The target is a BON domain-containing protein from Enterobacteriaceae: HADRHDSNEPVTDTWITTKVKADLLASSNVPGTEIKVETVNGVVSLSGTVASQAEKDKAVTTAKGIKGVTRVDAAALKVSAAAKR

The starting binder is a 126-residue nanobody: QVQLQESGGGLVQAGGSLRLSCAASGNGIIILKMGWYRQAPGKERELVASITITGITNYADSVKGRFTISRDNAKNTVYLQMNSLKPEDTAVYYCAAAAMRLDSSGRLVGPPSYYWGQGTQVTVSS

Backbone model:
């Protein structure tokens, strides 16, 4: 797990997280997001649950588009509604 | 906790203009998205326009080209410029916001919380 205290640019990381969250909310309705977003030195980690692989792919693409993001780690972002076969 | 203060509603003749404002206040928060919804008597509340802290906007089809949403992030204030008003724009307009809290280290915590204003009446006479 990431250690936020070791970031070299914690203010920048917080703004990256803010922008990723805001952009994810731009297409979503109330109530909120199932996606937790954390950023350390420009590496964005996505975790939580989404309803489909398409939603997961969009979340990754959205995060990659934010200025300052060097990498997106979505290994902990689960797709719950795709539980078949 | 976030408080939303709406202003700018009123009575205007068709073809006229109004500008709505909504100021969000609260300590230790970041407002990710603000917007306006409206509800006419006997109808469901519907989105009019929204804008994120990054400037992404969304408009209902019925207001595109006539209404413009904008935002002052430093004041946590959203504006709705309503031009070419029609009688069918008559409704109570509600400000809404999605916000997250900052902890003592300046990091965002928890899921977003959602807030509504009390509403301001807009009446467009023919």
């Amino acid at each position: 797990h990431a250690d936020r205290h070791d970031s070299n640019e914690p203010v920048t990381d917080t703004w990256i997280t803010t922008k990723v969250k805001a952009d994810l909310l731009a297409s979503s309705n109330v109530p909120g997001t199932e996606i937790k977003v954390e950023t350390v030195n420009g590496v964005v980690s996505l975790s939580g649950t989404v309803a489909s692989q398409a939603e997961k792919d969009k979340a990754v693409t959205t995060a990659k588009g934010i200025k300052g993001v060097t990498r997106v780690d979505a290994a902990a972002l689960k797709v719950s509604a795709a539980a078949k076969r | 906790q976030v408080q939303l203060q709406e202003s700018g509603g009123g009575l205007v003749q068709a073809g006229g203009s109004l500008r709505l404002s909504c100021a969000a206040s609260g300590n230790g928060i970041i407002i990710l998205k603000m917007g306006w919804y409206r509800q006419a008597p006997g109808k469901e509340r519907e989105l009019v326009a929204s804008i994120t802290i990054t400037g992404i906007t969304n408009y209902a089809d019925s207001v595109k080209g006539r209404f413009t949403i904008s935002r002052d992030n430093a004041k946590n204030t959203v504006y709705l410029q309503m031009n070419s008003l029609k009688p069918e724009d008559t409704a109570v307009y509600y400000c809404a916001a999605a916000a997250m809290r900052l902890d003592s280290s300046g990091r965002l915590v928890g899921p977003p919380s959602y807030y509504w204003g009390q509403g301001t009446q807009v009446t467009v006479s023919s």

The site is mostly helical, running from target Val11 to Ala26, with loop residues Asp3, Arg4 and Glu34 alongside. It mixes nonpolar side chains (Trp15, Ala22, Leu25) with threonines and charged groups (Lys19, Lys21, Asp23). The nanobody meets it with all three binding loops, CDR1 to CDR3. Numbering is sequential along each chain and follows no antibody scheme.

Every structure here is predicted, and every outcome is computed from those models, with nothing measured. Each round mutates the best design so far, called the template.

## Round 1: Positions 32 and 98

Q: Binder Leu32 in CDR1 rests against target Thr18, Lys21, Ala22 and Leu25, while Ala98 in CDR3 grazes that same leucine. What happens with Leu32 to Phe and Ala98 to Met?

A: The variant scores far below the template, and no reliable binding pose emerges. Two larger side chains may crowd the space around target Leu25, though either could be responsible.

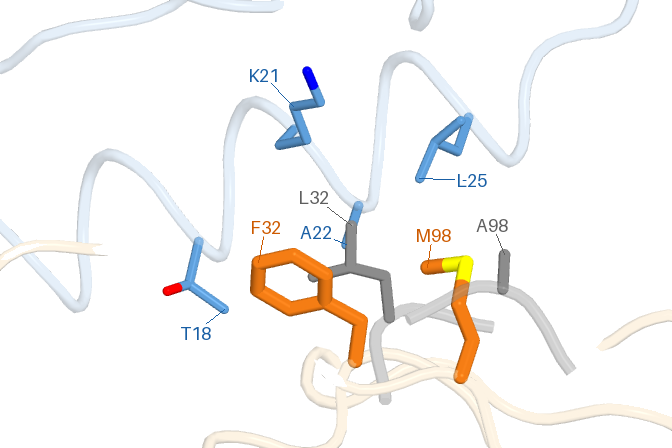
Leu32 to Phe and Ala98 to Met near target Thr18, Lys21, Ala22 and Leu25, with old side chains gray, new ones orange and target residues blue. Throughout, dashed lines are the polar contacts of just the one model drawn; the description keeps to bonds found in a majority of the models.

## Round 2: Positions 56 and 102

Q: Ile56 in CDR2 lies against target Asp23 and Ala26, and Leu102 in CDR3 brushes target Thr14. How do Ile56 to Asn and Leu102 to Trp fare?

A: They are predicted to weaken binding greatly, leaving the nanobody's placement uncertain. Polar Asn may cover target Ala26 poorly, or the bulky Trp may not fit.

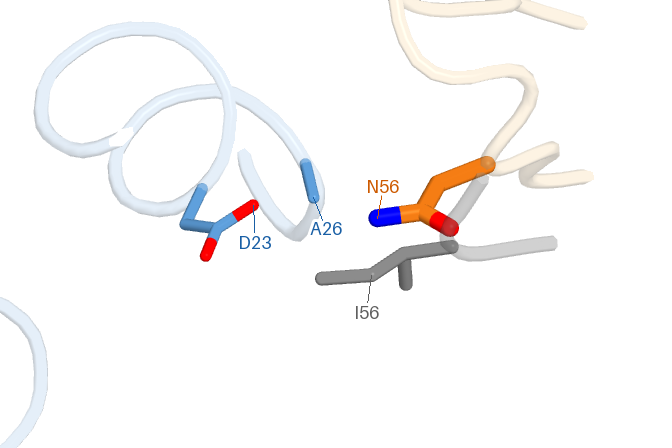
Ile56 to Asn beside target Asp23 and Ala26.

## Round 3: Positions 108 and 114

Q: In CDR3, Leu108 sits on target Thr17 and Thr18, and Tyr114 just reaches target Leu25. What about Leu108 to Ile with Tyr114 to Arg?

A: This pair scores well below the template, with no dependable pose. Ile branches closer to the backbone than Leu, and Arg brings charge toward a nonpolar patch. Either might disturb the fit.

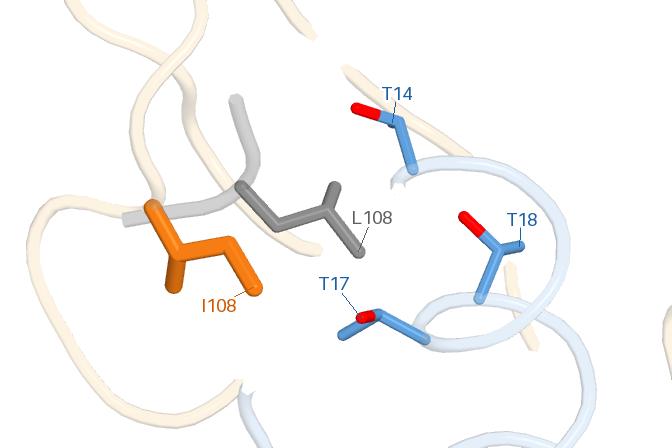
Leu108 to Ile, overlaid on the template's pose, near target Thr14, Thr17 and Thr18.

## Round 4: Positions 56 and 100

Q: Binder Ile56 contacts target Asp23 and Ala26, and Met100 in CDR3 leans on target Lys21. What follows from Ile56 to Arg and Met100 to Val?

A: Predicted binding weakens sharply. Arg could in principle pair with target Asp23, but no trustworthy complex forms to support that idea. Lost packing at either position is a plausible cost.

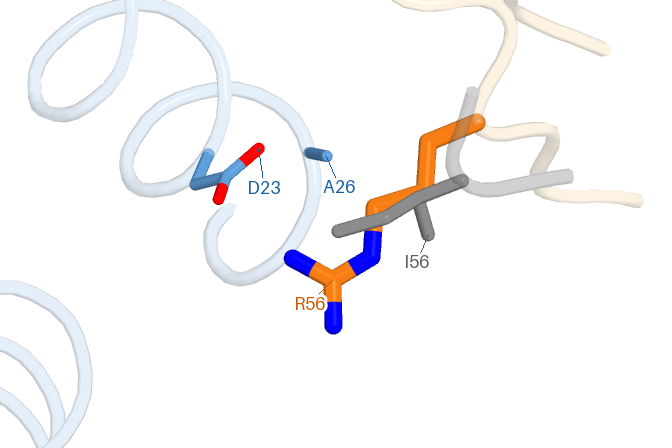
Ile56 to Arg beside target Asp23 and Ala26.

## Round 5: Positions 32 and 106

Q: Binder Leu32 covers the patch around target Ala22 and Leu25, and the backbone of Gly106 in CDR3 hydrogen-bonds to target Thr14. What do Leu32 to Asp and Gly106 to Asn do?

A: Together they score far below the template, and the pose is unresolved. Burying a charge against nonpolar groups is usually costly, so Asp is a suspect, though Asn may also contribute.

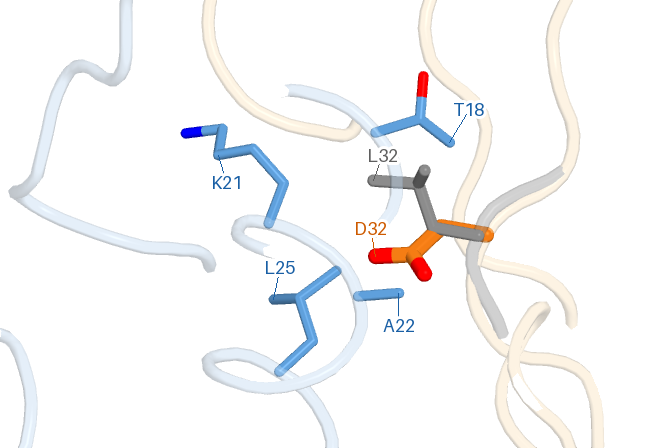
Leu32 to Asp, overlaid on the template's pose, near target Thr18, Lys21, Ala22 and Leu25.

## Round 6: Position 56

Q: What if the only mutation is binder Ile56 to Leu, at the contact with target Asp23 and Ala26?

A: It scores below the template, and the nanobody cannot be placed with confidence. Ile and Leu are equal in size and both nonpolar, which suggests that shape matters here.

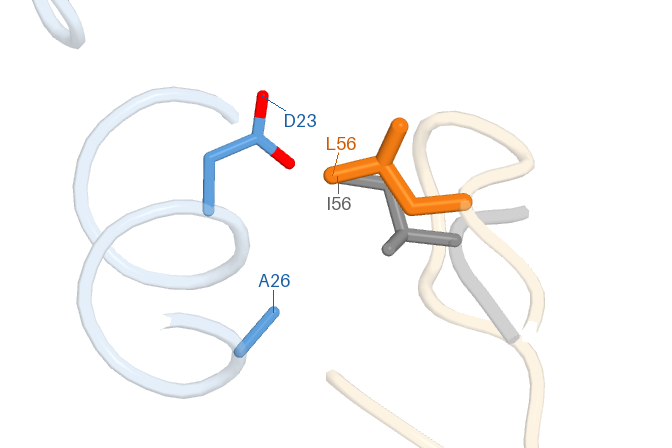
Ile56 to Leu beside target Asp23 and Ala26.

## Round 7: Positions 53 and 106

Q: Ile53 in CDR2 presses on target Trp15 and Thr18, while binder Gly106 makes its backbone hydrogen bond to target Thr14. How do Ile53 to Leu and Gly106 to Pro fare?

A: They are predicted to strengthen binding, and both enter the template. Pro106 keeps the hydrogen bond and adds packing against target Val11, while Leu53 only skims target Thr18 and Ala22. Binder Ile30 now covers target Trp15 and Thr18, and binder Thr52 gains a hydrogen bond to target Asp23. Proline's ring may steady the loop while supplying nonpolar surface, but the two mutations' effects cannot be separated.

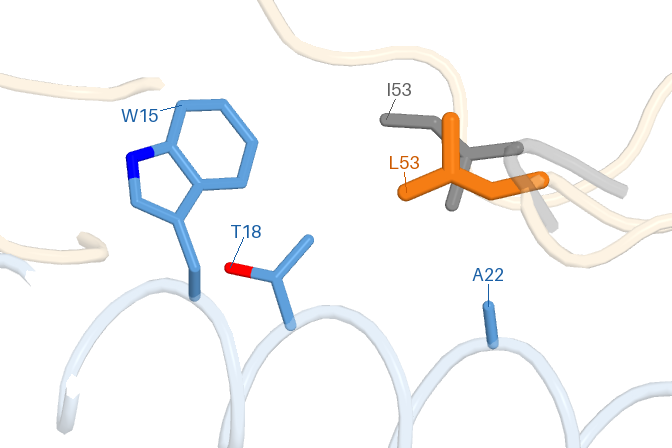
Ile53 to Leu near target Trp15, Thr18 and Ala22.

## Round 8: Positions 32 and 58

Q: Binder Leu32 now rests on target Ala22 and Leu25, and Asn58 in CDR2 hydrogen-bonds to the backbone of target Ala26. What comes of Leu32 to Tyr and Asn58 to Ile?

A: The result scores far below the template and lacks a credible pose. Tyr may be too large for this spot, and Ile's side chain cannot replace Asn's hydrogen bond.

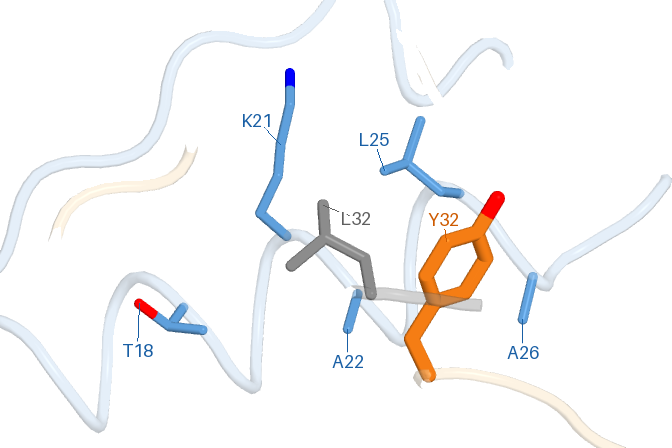
Leu32 to Tyr near target Thr18, Lys21, Ala22, Leu25 and Ala26.

## Round 9: Positions 108 and 111

Q: Binder Leu108 lies on target Thr17 and Thr18, and Pro111 in CDR3 grazes target Glu34. What happens with Leu108 to Tyr and Pro111 to Asp?

A: The pair is predicted to weaken binding. The nanobody shifts, with Tyr108 just brushing target Val37 and Asp111 close to the like charge of target Glu34. Binder Leu102, Pro106 and Arg107 lose their packing on target Trp15, Val11 and Arg4, respectively. Charge repulsion, aromatic bulk or both may displace CDR3.

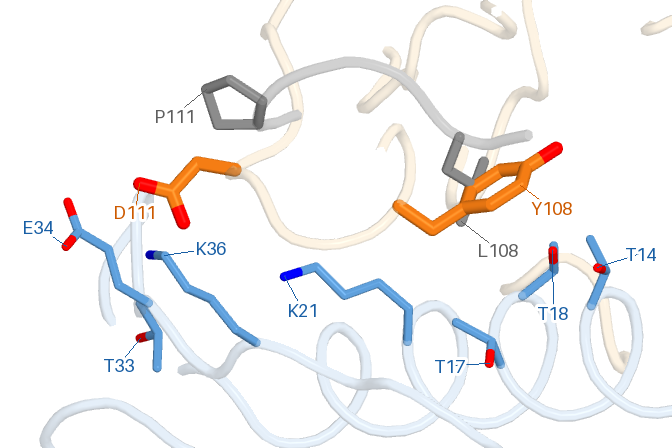
Leu108 to Tyr and Pro111 to Asp, with the template overlaid on the new pose, near target Thr17, Thr18 and Glu34.

## Round 10: Position 54

Q: Thr54 in CDR2 nestles against target Lys19 and Asp23, hydrogen-bonding to the latter. What does Thr54 to Ser do?

A: It scores far below the template. Ser54 still bonds to target Asp23, but in a shifted pose where it meets target Thr62 and Gly65. Although new contacts form elsewhere, binder Ile30 leaves target Trp15 and Thr18, and binder Leu32 leaves target Leu25. Ser lacks only Thr's methyl group, so that group probably helps seat the loop.

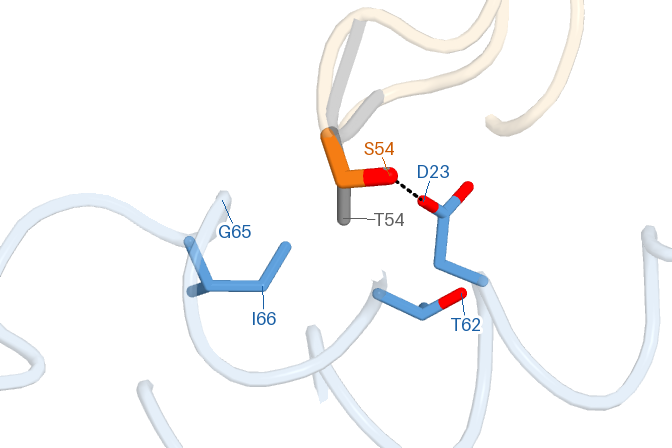
Thr54 to Ser, with the template overlaid on the new pose, near target Asp23, Thr62, Gly65 and Ile66.

## Round 11: Position 52

Q: Thr52 in CDR2 touches target Ala22 and Ala26 and hydrogen-bonds to target Asp23. What about Thr52 to Val?

A: This scores above the template and is carried forward. Val52 keeps both alanine contacts and gives up the hydrogen bond. Val has nearly Thr's shape, with a methyl in place of the hydroxyl, and likely suits the nonpolar alanines better. The old bond may not have repaid the cost of taking that hydroxyl out of water.

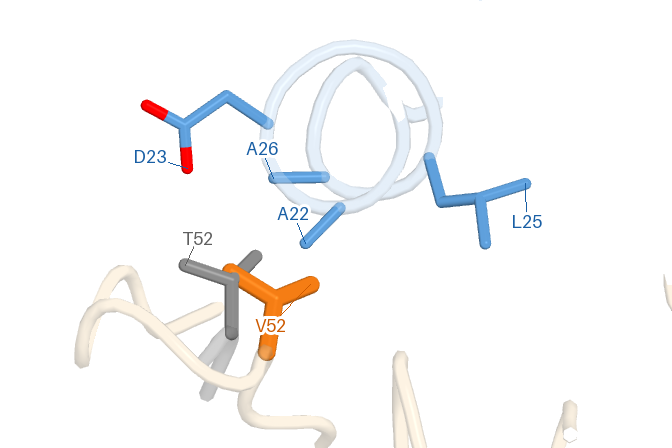
Thr52 to Val near target Ala22, Asp23, Leu25 and Ala26.

## Round 12: Positions 56 and 108

Q: Binder Ile56 spans target Asp23 and Ala26, and binder Leu108 covers target Thr17 and Thr18. How do Ile56 to Val and Leu108 to Tyr fare?

A: They are predicted to weaken binding substantially. Val56 retains only target Ala26, and Tyr108 moves to target Lys36 and Glu38. Binder Val109 picks up target Thr17, while binder Pro106 loses target Val11. Val may be too short at position 56, and Tyr too bulky for Leu's place.

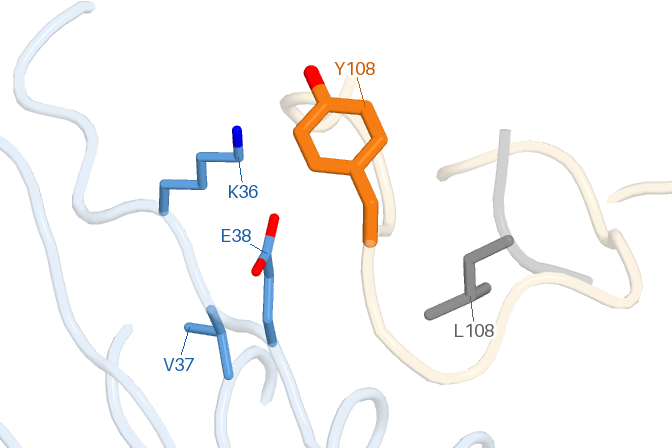
Leu108 to Tyr, with the template overlaid on the new pose, near target Lys36, Val37 and Glu38.

## Round 13: Positions 100 and 102

Q: Binder Met100 rests against target Lys21, and binder Leu102 lightly touches target Thr14. What follows from Met100 to Gln and Leu102 to Ile?

A: Predicted binding strengthens, and the template takes both mutations. Gln100 hydrogen-bonds to target Lys21, while Ile102 remains a marginal contact. Binder Leu108 trades target Thr18 for Thr14 and Lys21. An amide is a natural partner for lysine's charged tip and may explain the gain, although Gln is not tested alone.

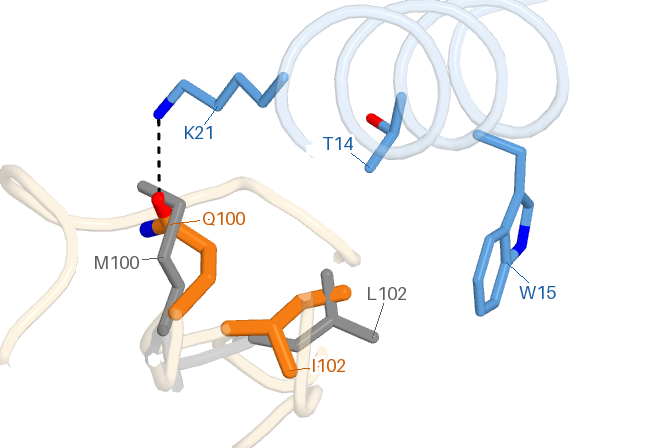
Met100 to Gln and Leu102 to Ile near target Thr14, Trp15 and Lys21.

## Round 14: Position 52

Q: Binder Val52 sits on target Ala22 and Ala26. What does Val52 to Arg do?

A: The variant scores far below the template, with no convincing pose. A long, charged side chain probably cannot fit against the two alanines, even with target Asp23 nearby.

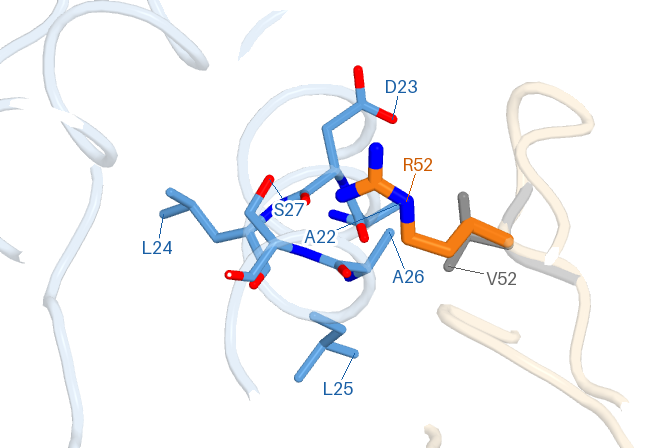
Val52 to Arg, overlaid on the template's pose, near target Ala22 through Ser27.

## Round 15: Positions 53 and 106

Q: Binder Leu53 skims target Thr18 and Ala22, while binder Pro106 contacts target Val11 and bonds through its backbone to target Thr14. What happens on reverting Leu53 to Ile and Pro106 to Gly?

A: The reversal is predicted to weaken binding greatly. Ile53 only grazes target Ala22, and Gly106 keeps just a faint contact with target Thr14. Binder Ile30 loses target Trp15, though some contacts appear elsewhere. This supports the value of Leu53 and Pro106 as a pair, perhaps in positioning the loops.

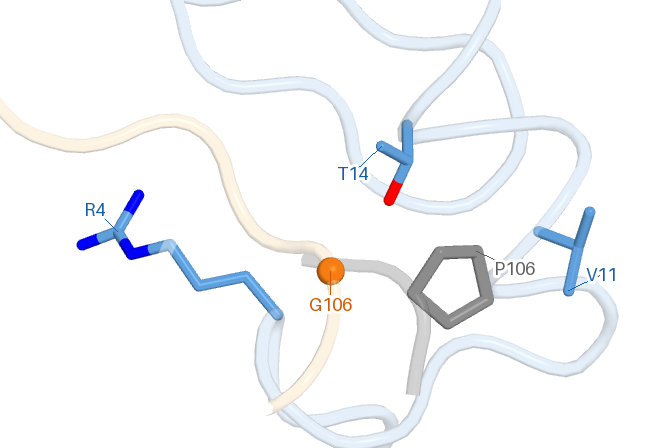
Pro106 to Gly near target Arg4, Val11 and Thr14.

## Round 16: Positions 33 and 52

Q: Lys33 in CDR1 lies against target Leu25 and hydrogen-bonds to its backbone, while binder Val52 covers target Ala22 and Ala26. What about Lys33 to Asn with Val52 to Thr?

A: This scores well below the template. Asn33 contacts target Ala22 and bonds to its backbone instead, Thr52 regains its bond to target Asp23, and binder Ile56 loses target Ala26. Round 11 already favors Val over Thr, and Asn's shorter reach may add to the loss.

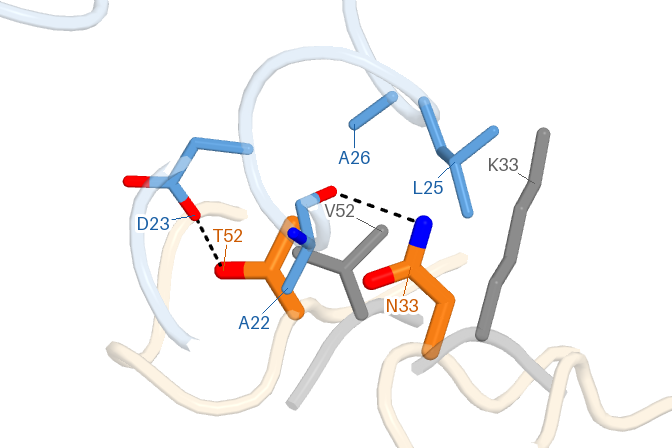
Val52 to Thr and Lys33 to Asn near target Ala22, Asp23, Leu25 and Ala26.

## Round 17: Positions 56 and 108

Q: Binder Ile56 meets target Asp23 and Ala26, and binder Leu108 lies across target Thr14, Thr17 and Lys21. How do Ile56 to Leu and Leu108 to His fare?

A: Binding is predicted to weaken sharply. The pose shifts, though Leu56 keeps both contacts. His108 packs against and hydrogen-bonds to target Lys21, but binder Pro106 loses its hold on target Val11 and Thr14. His may draw CDR3 out of place, and Leu56 is already unfavorable alone in round 6.

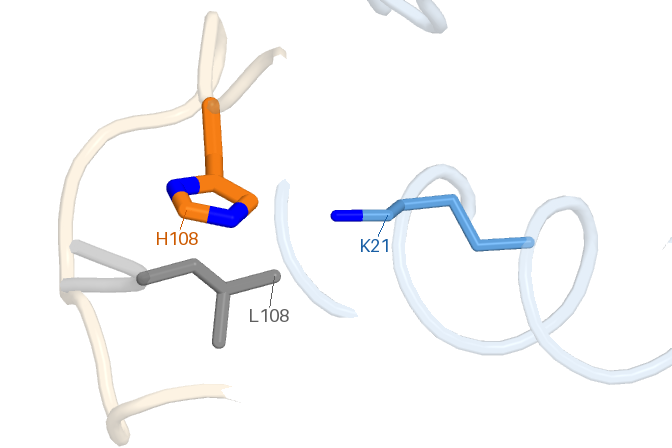
Leu108 to His, with the template overlaid on the new pose, beside target Lys21.

## What the target wants

The best design comes from round 13 and scores far above the start, with a confidently predicted interface. It carries Thr52 to Val, Ile53 to Leu, Met100 to Gln, Leu102 to Ile and Gly106 to Pro.

Its sequence is: QVQLQESGGGLVQAGGSLRLSCAASGNGIIILKMGWYRQAPGKERELVASIVLTGITNYADSVKGRFTISRDNAKNTVYLQMNSLKPEDTAVYYCAAAAQRIDSSPRLVGPPSYYWGQGTQVTVSS

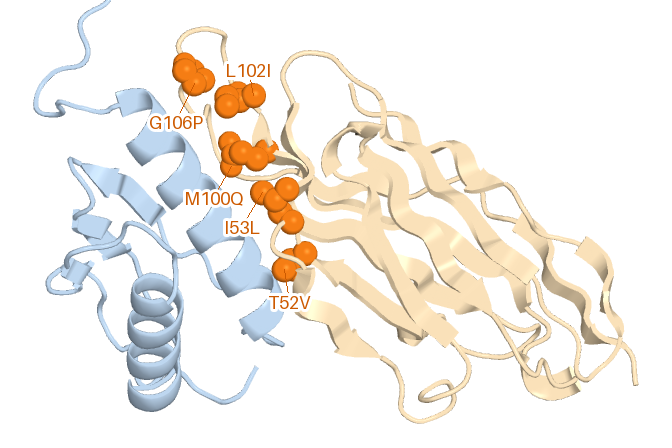
The final complex, with the target pale blue, the binder pale orange and side chains that differ from the start as orange spheres.

The predictions favor compact, nonpolar side chains along the target's helical face. Binder Leu32, Val52 and Ile56 cover the patch formed by target Ala22, Leu25 and Ala26. Further along, binder Ile30 meets target Trp15 and Thr18, and binder Leu108 spans target Thr14, Thr17 and Lys21. Binder Pro106, favored together with Leu53, rests on target Val11.

Hydrogen bonds complete the modelled interface: binder Thr54 to target Asp23, binder Gln100 to target Lys21, binder Lys33 to the backbone of target Leu25, and the backbone of binder Pro106 to target Thr14.

Single mutations argue against Thr or Arg at binder position 52, Ser at 54 and Leu at 56. Paired mutations, with less certainty, argue against aromatic or acidic residues at 32 and against replacing Leu108. Overall, the predictions favor a close match in shape, and keeping a hydrogen bond does not by itself make a side chain the better choice.